Student: The target is piccolo, a scaffolding protein of the presynaptic active zone, or one domain of it: MGEIKIALKKEIKTEGDQLVLEILQCRNITYKFKSPDHLPDLYVKLYVVNIATQKRIIKKKTRVCRHDREPSFNETFRFCMNPAGHSLQLFLVSNAGKFVKKTLIGEAYVWLDKVDLRKRVVSWHKLLASTAQIHS

The starting binder is a nanobody: QVQLQESGGGLVQAGGSLRLSCKASGITLSRFNVTWYRQAPGKERELVALIYPGSPPYTVDSVKGRFTISRDNVQNTVYLEMNNLKPEDTAVYYCNAKLGFRAPPYWGQGTQVTVSS

What site does it cover?

Tutor: Mostly strands, with the target's aromatic Phe91, Tyr109 and Trp111 among charged residues such as Arg56, Asp113 and Lys126. The structures and binding effects here are all computed, not measured. Numbering runs sequentially along each chain, with no antibody scheme.

Student: What comes of changing the binder's glycine 54 to glutamate and serine 55 to isoleucine?

Tutor: This variant is predicted to bind more tightly and becomes the reference, the design that later replacements build on. In CDR2, Glu54 forms a salt bridge with target Lys126. Ile55 gives up serine's hydrogen bond to the target's Tyr109 backbone but lies against both Tyr109 and Trp111. Either replacement could explain the gain.

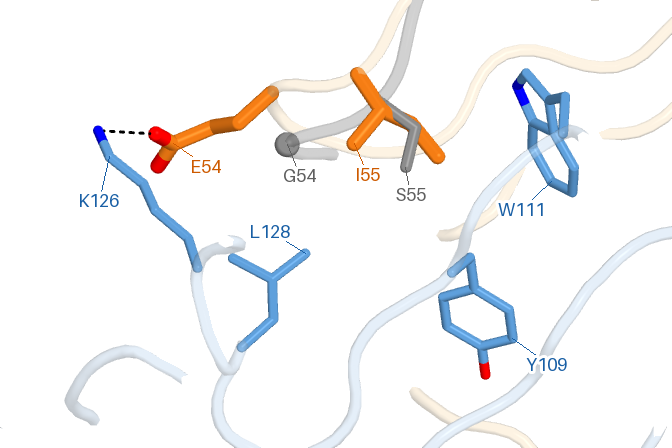
Serine 55 to isoleucine and glycine 54 to glutamate, old side chains gray and new orange, with target Tyr109, Trp111 and Lys126 in blue. These views use one predicted model apiece and draw its polar contacts as dashes; the description keeps to bonds found in a majority of the models.

Student: And tyrosine 52 to leucine with tyrosine 58 to threonine?

Tutor: That scores far below the reference, and no reliable complex emerges. In the reference, Tyr52 rests on target Tyr109 and Trp111, while Tyr58 meets Ile51 and Trp111 and hydrogen-bonds to Asp113. Smaller side chains probably cannot reproduce those contacts.

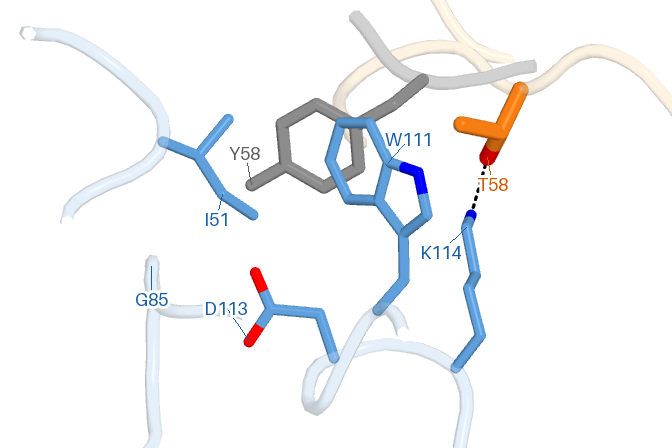
Tyrosine 58 to threonine, near target Ile51, Trp111 and Asp113.

Student: What about tyrosine 52 to tryptophan, proline 53 to valine, proline 57 to arginine and tyrosine 58 to aspartate?

Tutor: It is far inferior by the score, with an uncertain placement. Both tyrosines go, as does the proline touching target Leu128, and Asp58 might repel the target's Asp113.

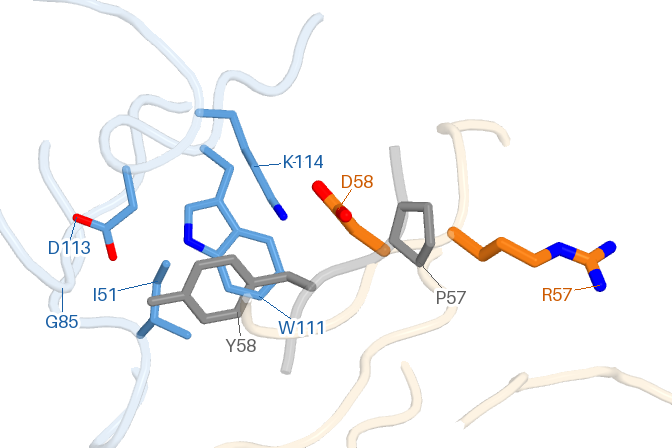
Tyrosine 58 to aspartate and proline 57 to arginine, near target Trp111, Asp113 and Lys114.

Student: Threonine 28 to aspartate, isoleucine 55 to valine, proline 56 to glutamate and arginine 102 to alanine?

Tutor: Together they are predicted to be harmless but no help, so the reference stays. Val55 loses contact with target Tyr109. Glu56 reaches target Lys114 and keeps the backbone hydrogen bond to Trp111. Positions 28 and 102 make no lasting contact either way.

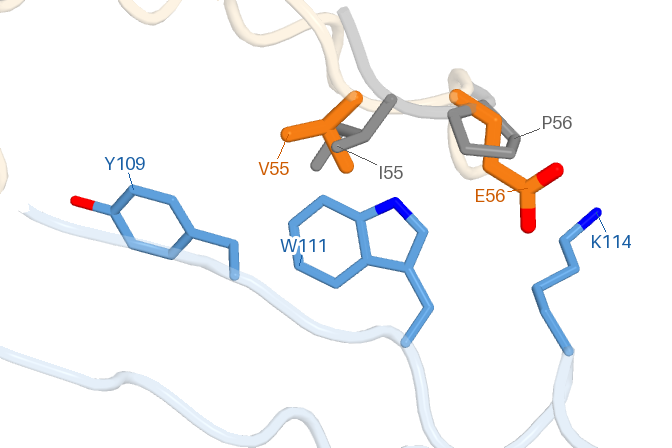
Isoleucine 55 to valine and proline 56 to glutamate, beside target Tyr109, Trp111 and Lys114.

Student: How about isoleucine 55 to leucine, proline 57 to serine, leucine 99 to tyrosine and phenylalanine 101 to proline?

Tutor: This is predicted to bind much more weakly, despite added contacts from Ser57 and Tyr99. In CDR3, Phe101 leans on target Arg56 and Phe91, and its backbone hydrogen-bonds to Glu107. Proline, which has no amide hydrogen, loses that bond and the Arg56 contact, a plausible cause.

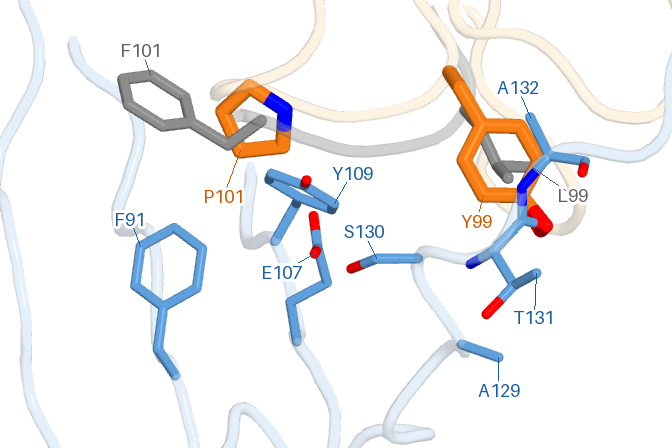
Phenylalanine 101 to proline and leucine 99 to tyrosine, near target Phe91, Glu107 and Thr131.

Student: And threonine 28 to proline with isoleucine 55 to valine?

Tutor: The pair is computed to be favorable and gives the new reference. Val55 keeps isoleucine's contacts with target Tyr109 and Trp111, and Glu54 now also touches target Leu128. Pro28, like threonine, makes no stable contact. It might stiffen CDR1, but the contacts do not clearly explain the gain.

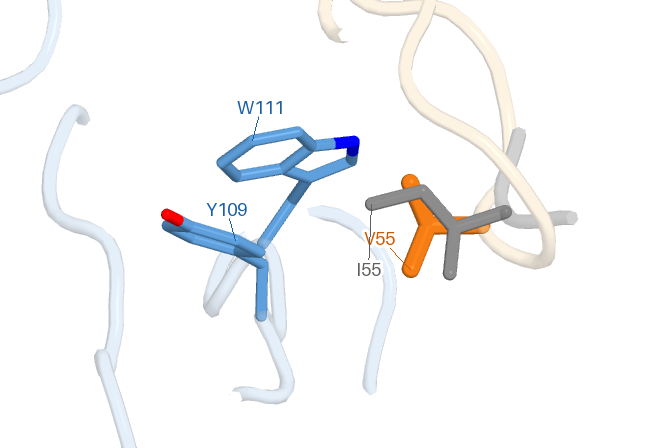
Isoleucine 55 to valine, beside target Tyr109 and Trp111.

Student: Tyrosine 52 to leucine, valine 55 to isoleucine, tyrosine 58 to methionine and phenylalanine 101 to valine?

Tutor: The variant scores far below the reference and cannot be placed confidently. Rings that met target Trp111 and Phe91 give way to nonaromatic groups, suggesting that hydrophobicity alone is insufficient.

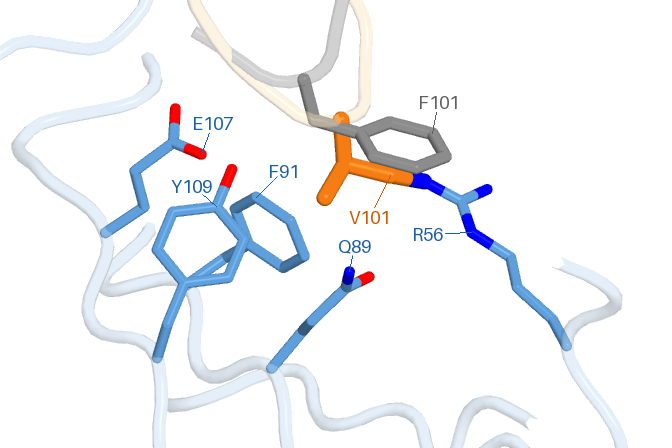
Phenylalanine 101 to valine, near target Arg56, Gln89 and Phe91.

Student: What about proline 57 to tryptophan and phenylalanine 101 to leucine?

Tutor: They are predicted to be very harmful, leaving no dependable structure. Leucine may fit target Arg56, Gln89 and Phe91 less well than a flat ring. Pro57 only grazes the target but could shape CDR2.

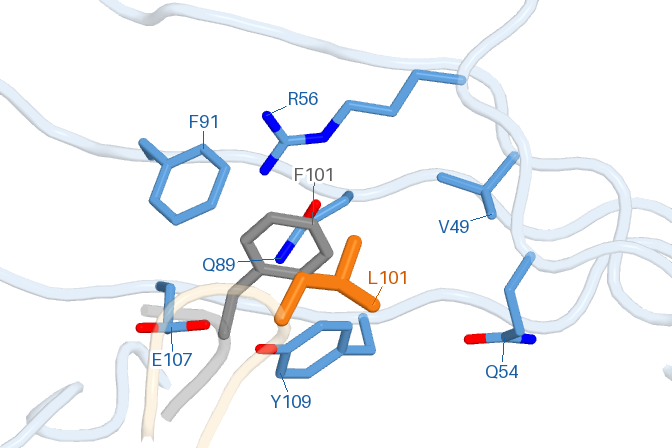
Phenylalanine 101 to leucine, near target Arg56, Gln89 and Phe91.

Student: And glutamate 54 to tyrosine, leucine 99 to alanine, phenylalanine 101 to tyrosine and arginine 102 to histidine?

Tutor: This variant is superior by the score and becomes the reference. Tyr54 loses the salt bridge but still lies along target Lys126 and Leu128. Ala99 lets go of target Thr131, and Tyr101 retains phenylalanine's contacts. Arg102 sat near the target's like-charged Arg56, whereas His102 nestles against Phe91, Ala132 and Ile134. Less repulsion and more packing may help, though no replacement is isolated.

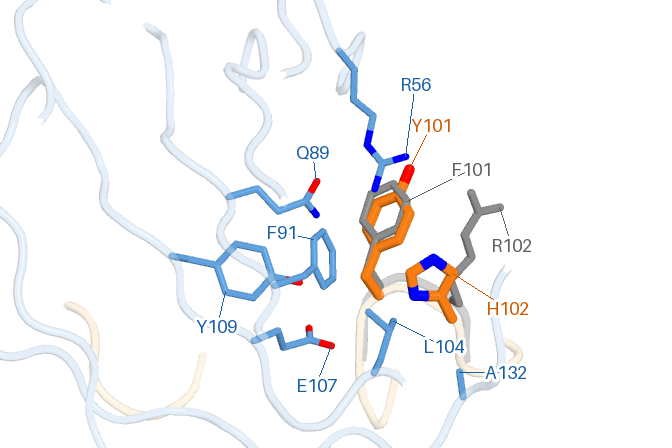
Phenylalanine 101 to tyrosine and arginine 102 to histidine, near target Arg56, Phe91 and Ala132.

Student: Tyrosine 52 to serine with histidine 102 to methionine?

Tutor: That is computed to be strongly unfavorable, with no trustworthy pose. Position 102 accepts varied side chains, so losing the ring against target Tyr109 and Trp111 seems the likelier cause.

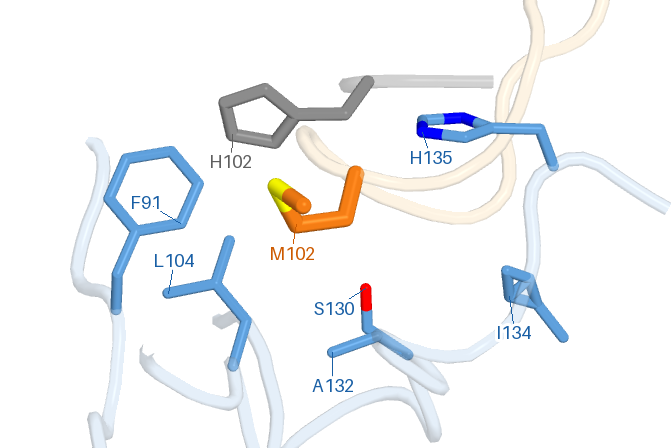
Histidine 102 to methionine, near target Phe91, Ala132 and Ile134.

Student: How about asparagine 33 to methionine and tyrosine 54 to histidine?

Tutor: It scores about level with the reference, which stands. In CDR1, Met33 settles against target Tyr109 and Leu128, which asparagine only brushed, while His54 loses Leu128. The effects may cancel.

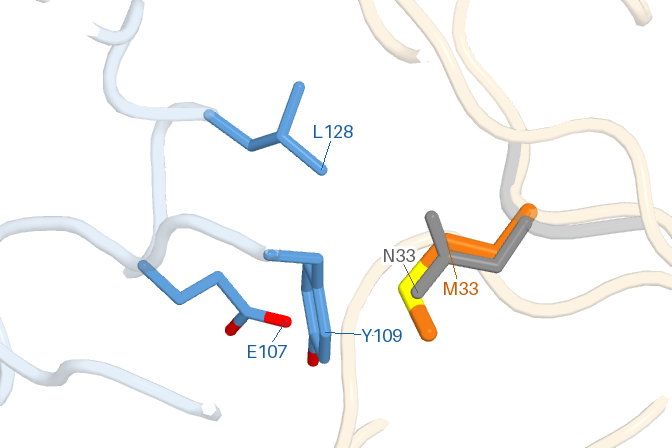
Asparagine 33 to methionine, beside target Glu107, Tyr109 and Leu128.

Student: Leucine 50 to alanine, tyrosine 58 to glycine, alanine 99 to leucine and tyrosine 101 to histidine?

Tutor: The variant is predicted to bind far more weakly, and its position is unresolved. Glycine has no side chain to offer target Ile51, Trp111 or Asp113, and histidine may cover Phe91 less well.

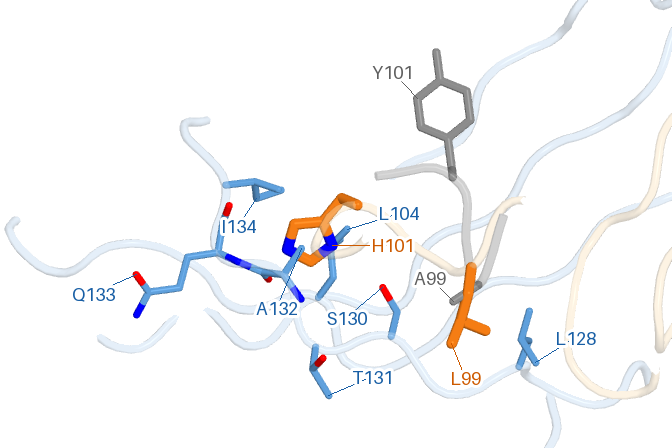
Tyrosine 101 to histidine and alanine 99 to leucine, laid onto the reference pose near target Leu128, Thr131 and Ala132.

Student: And valine 55 to asparagine with histidine 102 to aspartate?

Tutor: They are computed to be roughly neutral and are not kept. Asn55 preserves valine's contacts and adds a hydrogen bond to the target's Tyr109 backbone. Asp102 trades histidine's packing for a salt bridge with target Arg56, perhaps an even exchange.

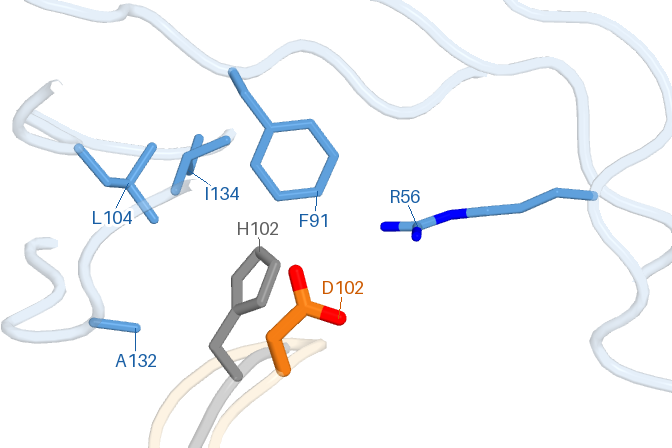
Histidine 102 to aspartate, near target Arg56, Phe91 and Ile134.

Student: What about tyrosine 52 to asparagine, valine 55 to leucine, proline 56 to isoleucine and tyrosine 58 to threonine?

Tutor: By the score it is greatly inferior, with no convincing arrangement. All these positions meet target Trp111 in the reference, and the missing tyrosines probably matter most.

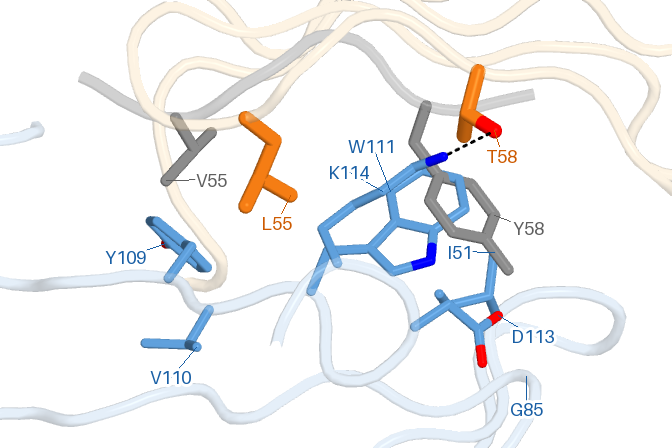
Tyrosine 58 to threonine and valine 55 to leucine, near target Tyr109, Trp111 and Asp113.

Student: Phenylalanine 32 to tyrosine, tyrosine 58 to arginine, tyrosine 101 to phenylalanine and histidine 102 to aspartate?

Tutor: This set is predicted to be very harmful, and the complex is uncertain. Phe32 has no regular target contact, and Phe101 and Asp102 are tolerated in other variants, so suspicion falls on removing Tyr58 from target Trp111 and Asp113.

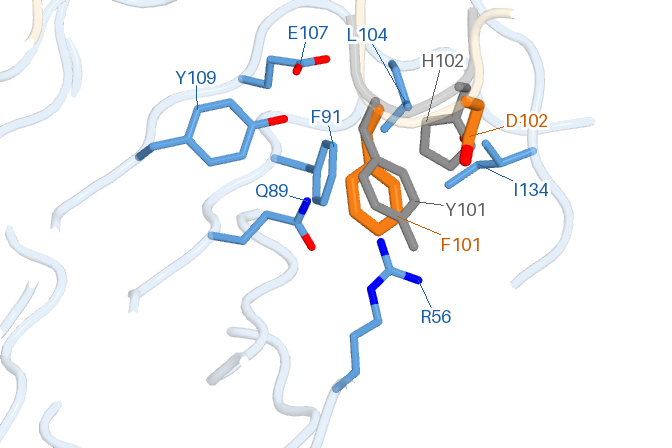
Tyrosine 101 to phenylalanine and histidine 102 to aspartate, laid onto the reference pose near target Arg56 and Phe91.

Student: And tyrosine 52 to aspartate, tyrosine 54 to alanine, valine 55 to isoleucine and proline 57 to leucine?

Tutor: It scores far below the reference, without a reliable placement. Aspartate probably suits the target's Tyr109 and Trp111 rings poorly, and alanine offers little to Lys126 and Leu128.

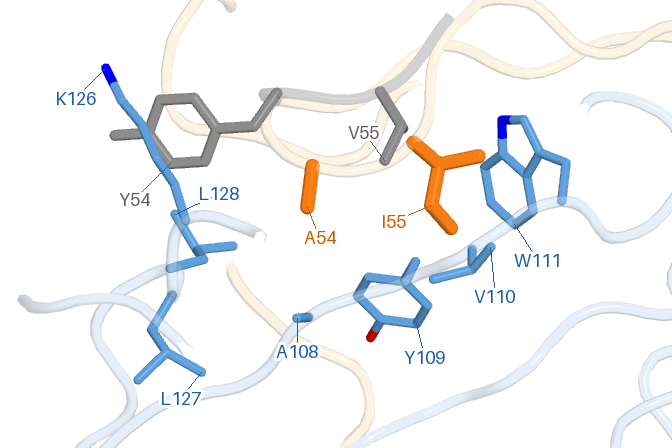
Valine 55 to isoleucine and tyrosine 54 to alanine, laid onto the reference pose near target Tyr109, Trp111 and Lys126.

Student: Which design is best overall?

Tutor: The one carrying Pro28, Tyr54, Val55, Ala99, Tyr101 and His102. It scores far above the start, with a confidently predicted interface: QVQLQESGGGLVQAGGSLRLSCKASGIPLSRFNVTWYRQAPGKERELVALIYPYVPPYTVDSVKGRFTISRDNVQNTVYLEMNNLKPEDTAVYYCNAKAGYHAPPYWGQGTQVTVSS

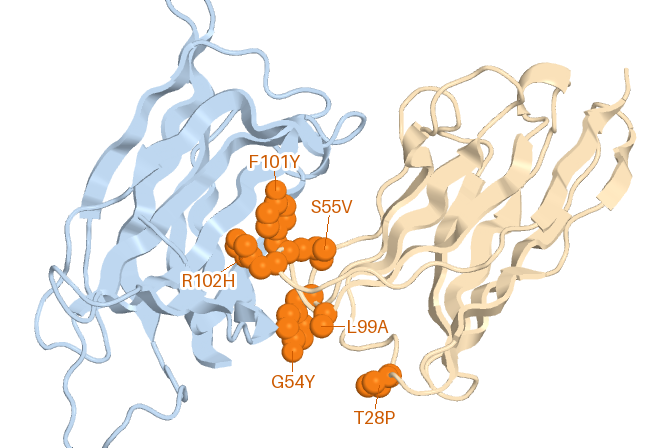
The final complex, target pale blue and binder pale orange, with side chains that differ from the start as orange spheres.

Student: What does this target want from a binder?

Tutor: The predictions favor tyrosines at binder positions 52 and 58 around target Trp111, with Tyr58 hydrogen-bonding to Asp113. At 101 they favor phenylalanine or tyrosine against target Arg56 and Phe91, with a backbone bond to Glu107.

There is more freedom nearby. Glutamate, tyrosine or histidine at 54 reaches target Lys126, and valine, isoleucine or asparagine fits at 55. Position 102 can pack as histidine or pair charges as aspartate.

The predictions argue against replacing Tyr52, Pro57 or Tyr58, or losing the six-membered ring at 101. Every such variant scores far lower, although each also carries other replacements.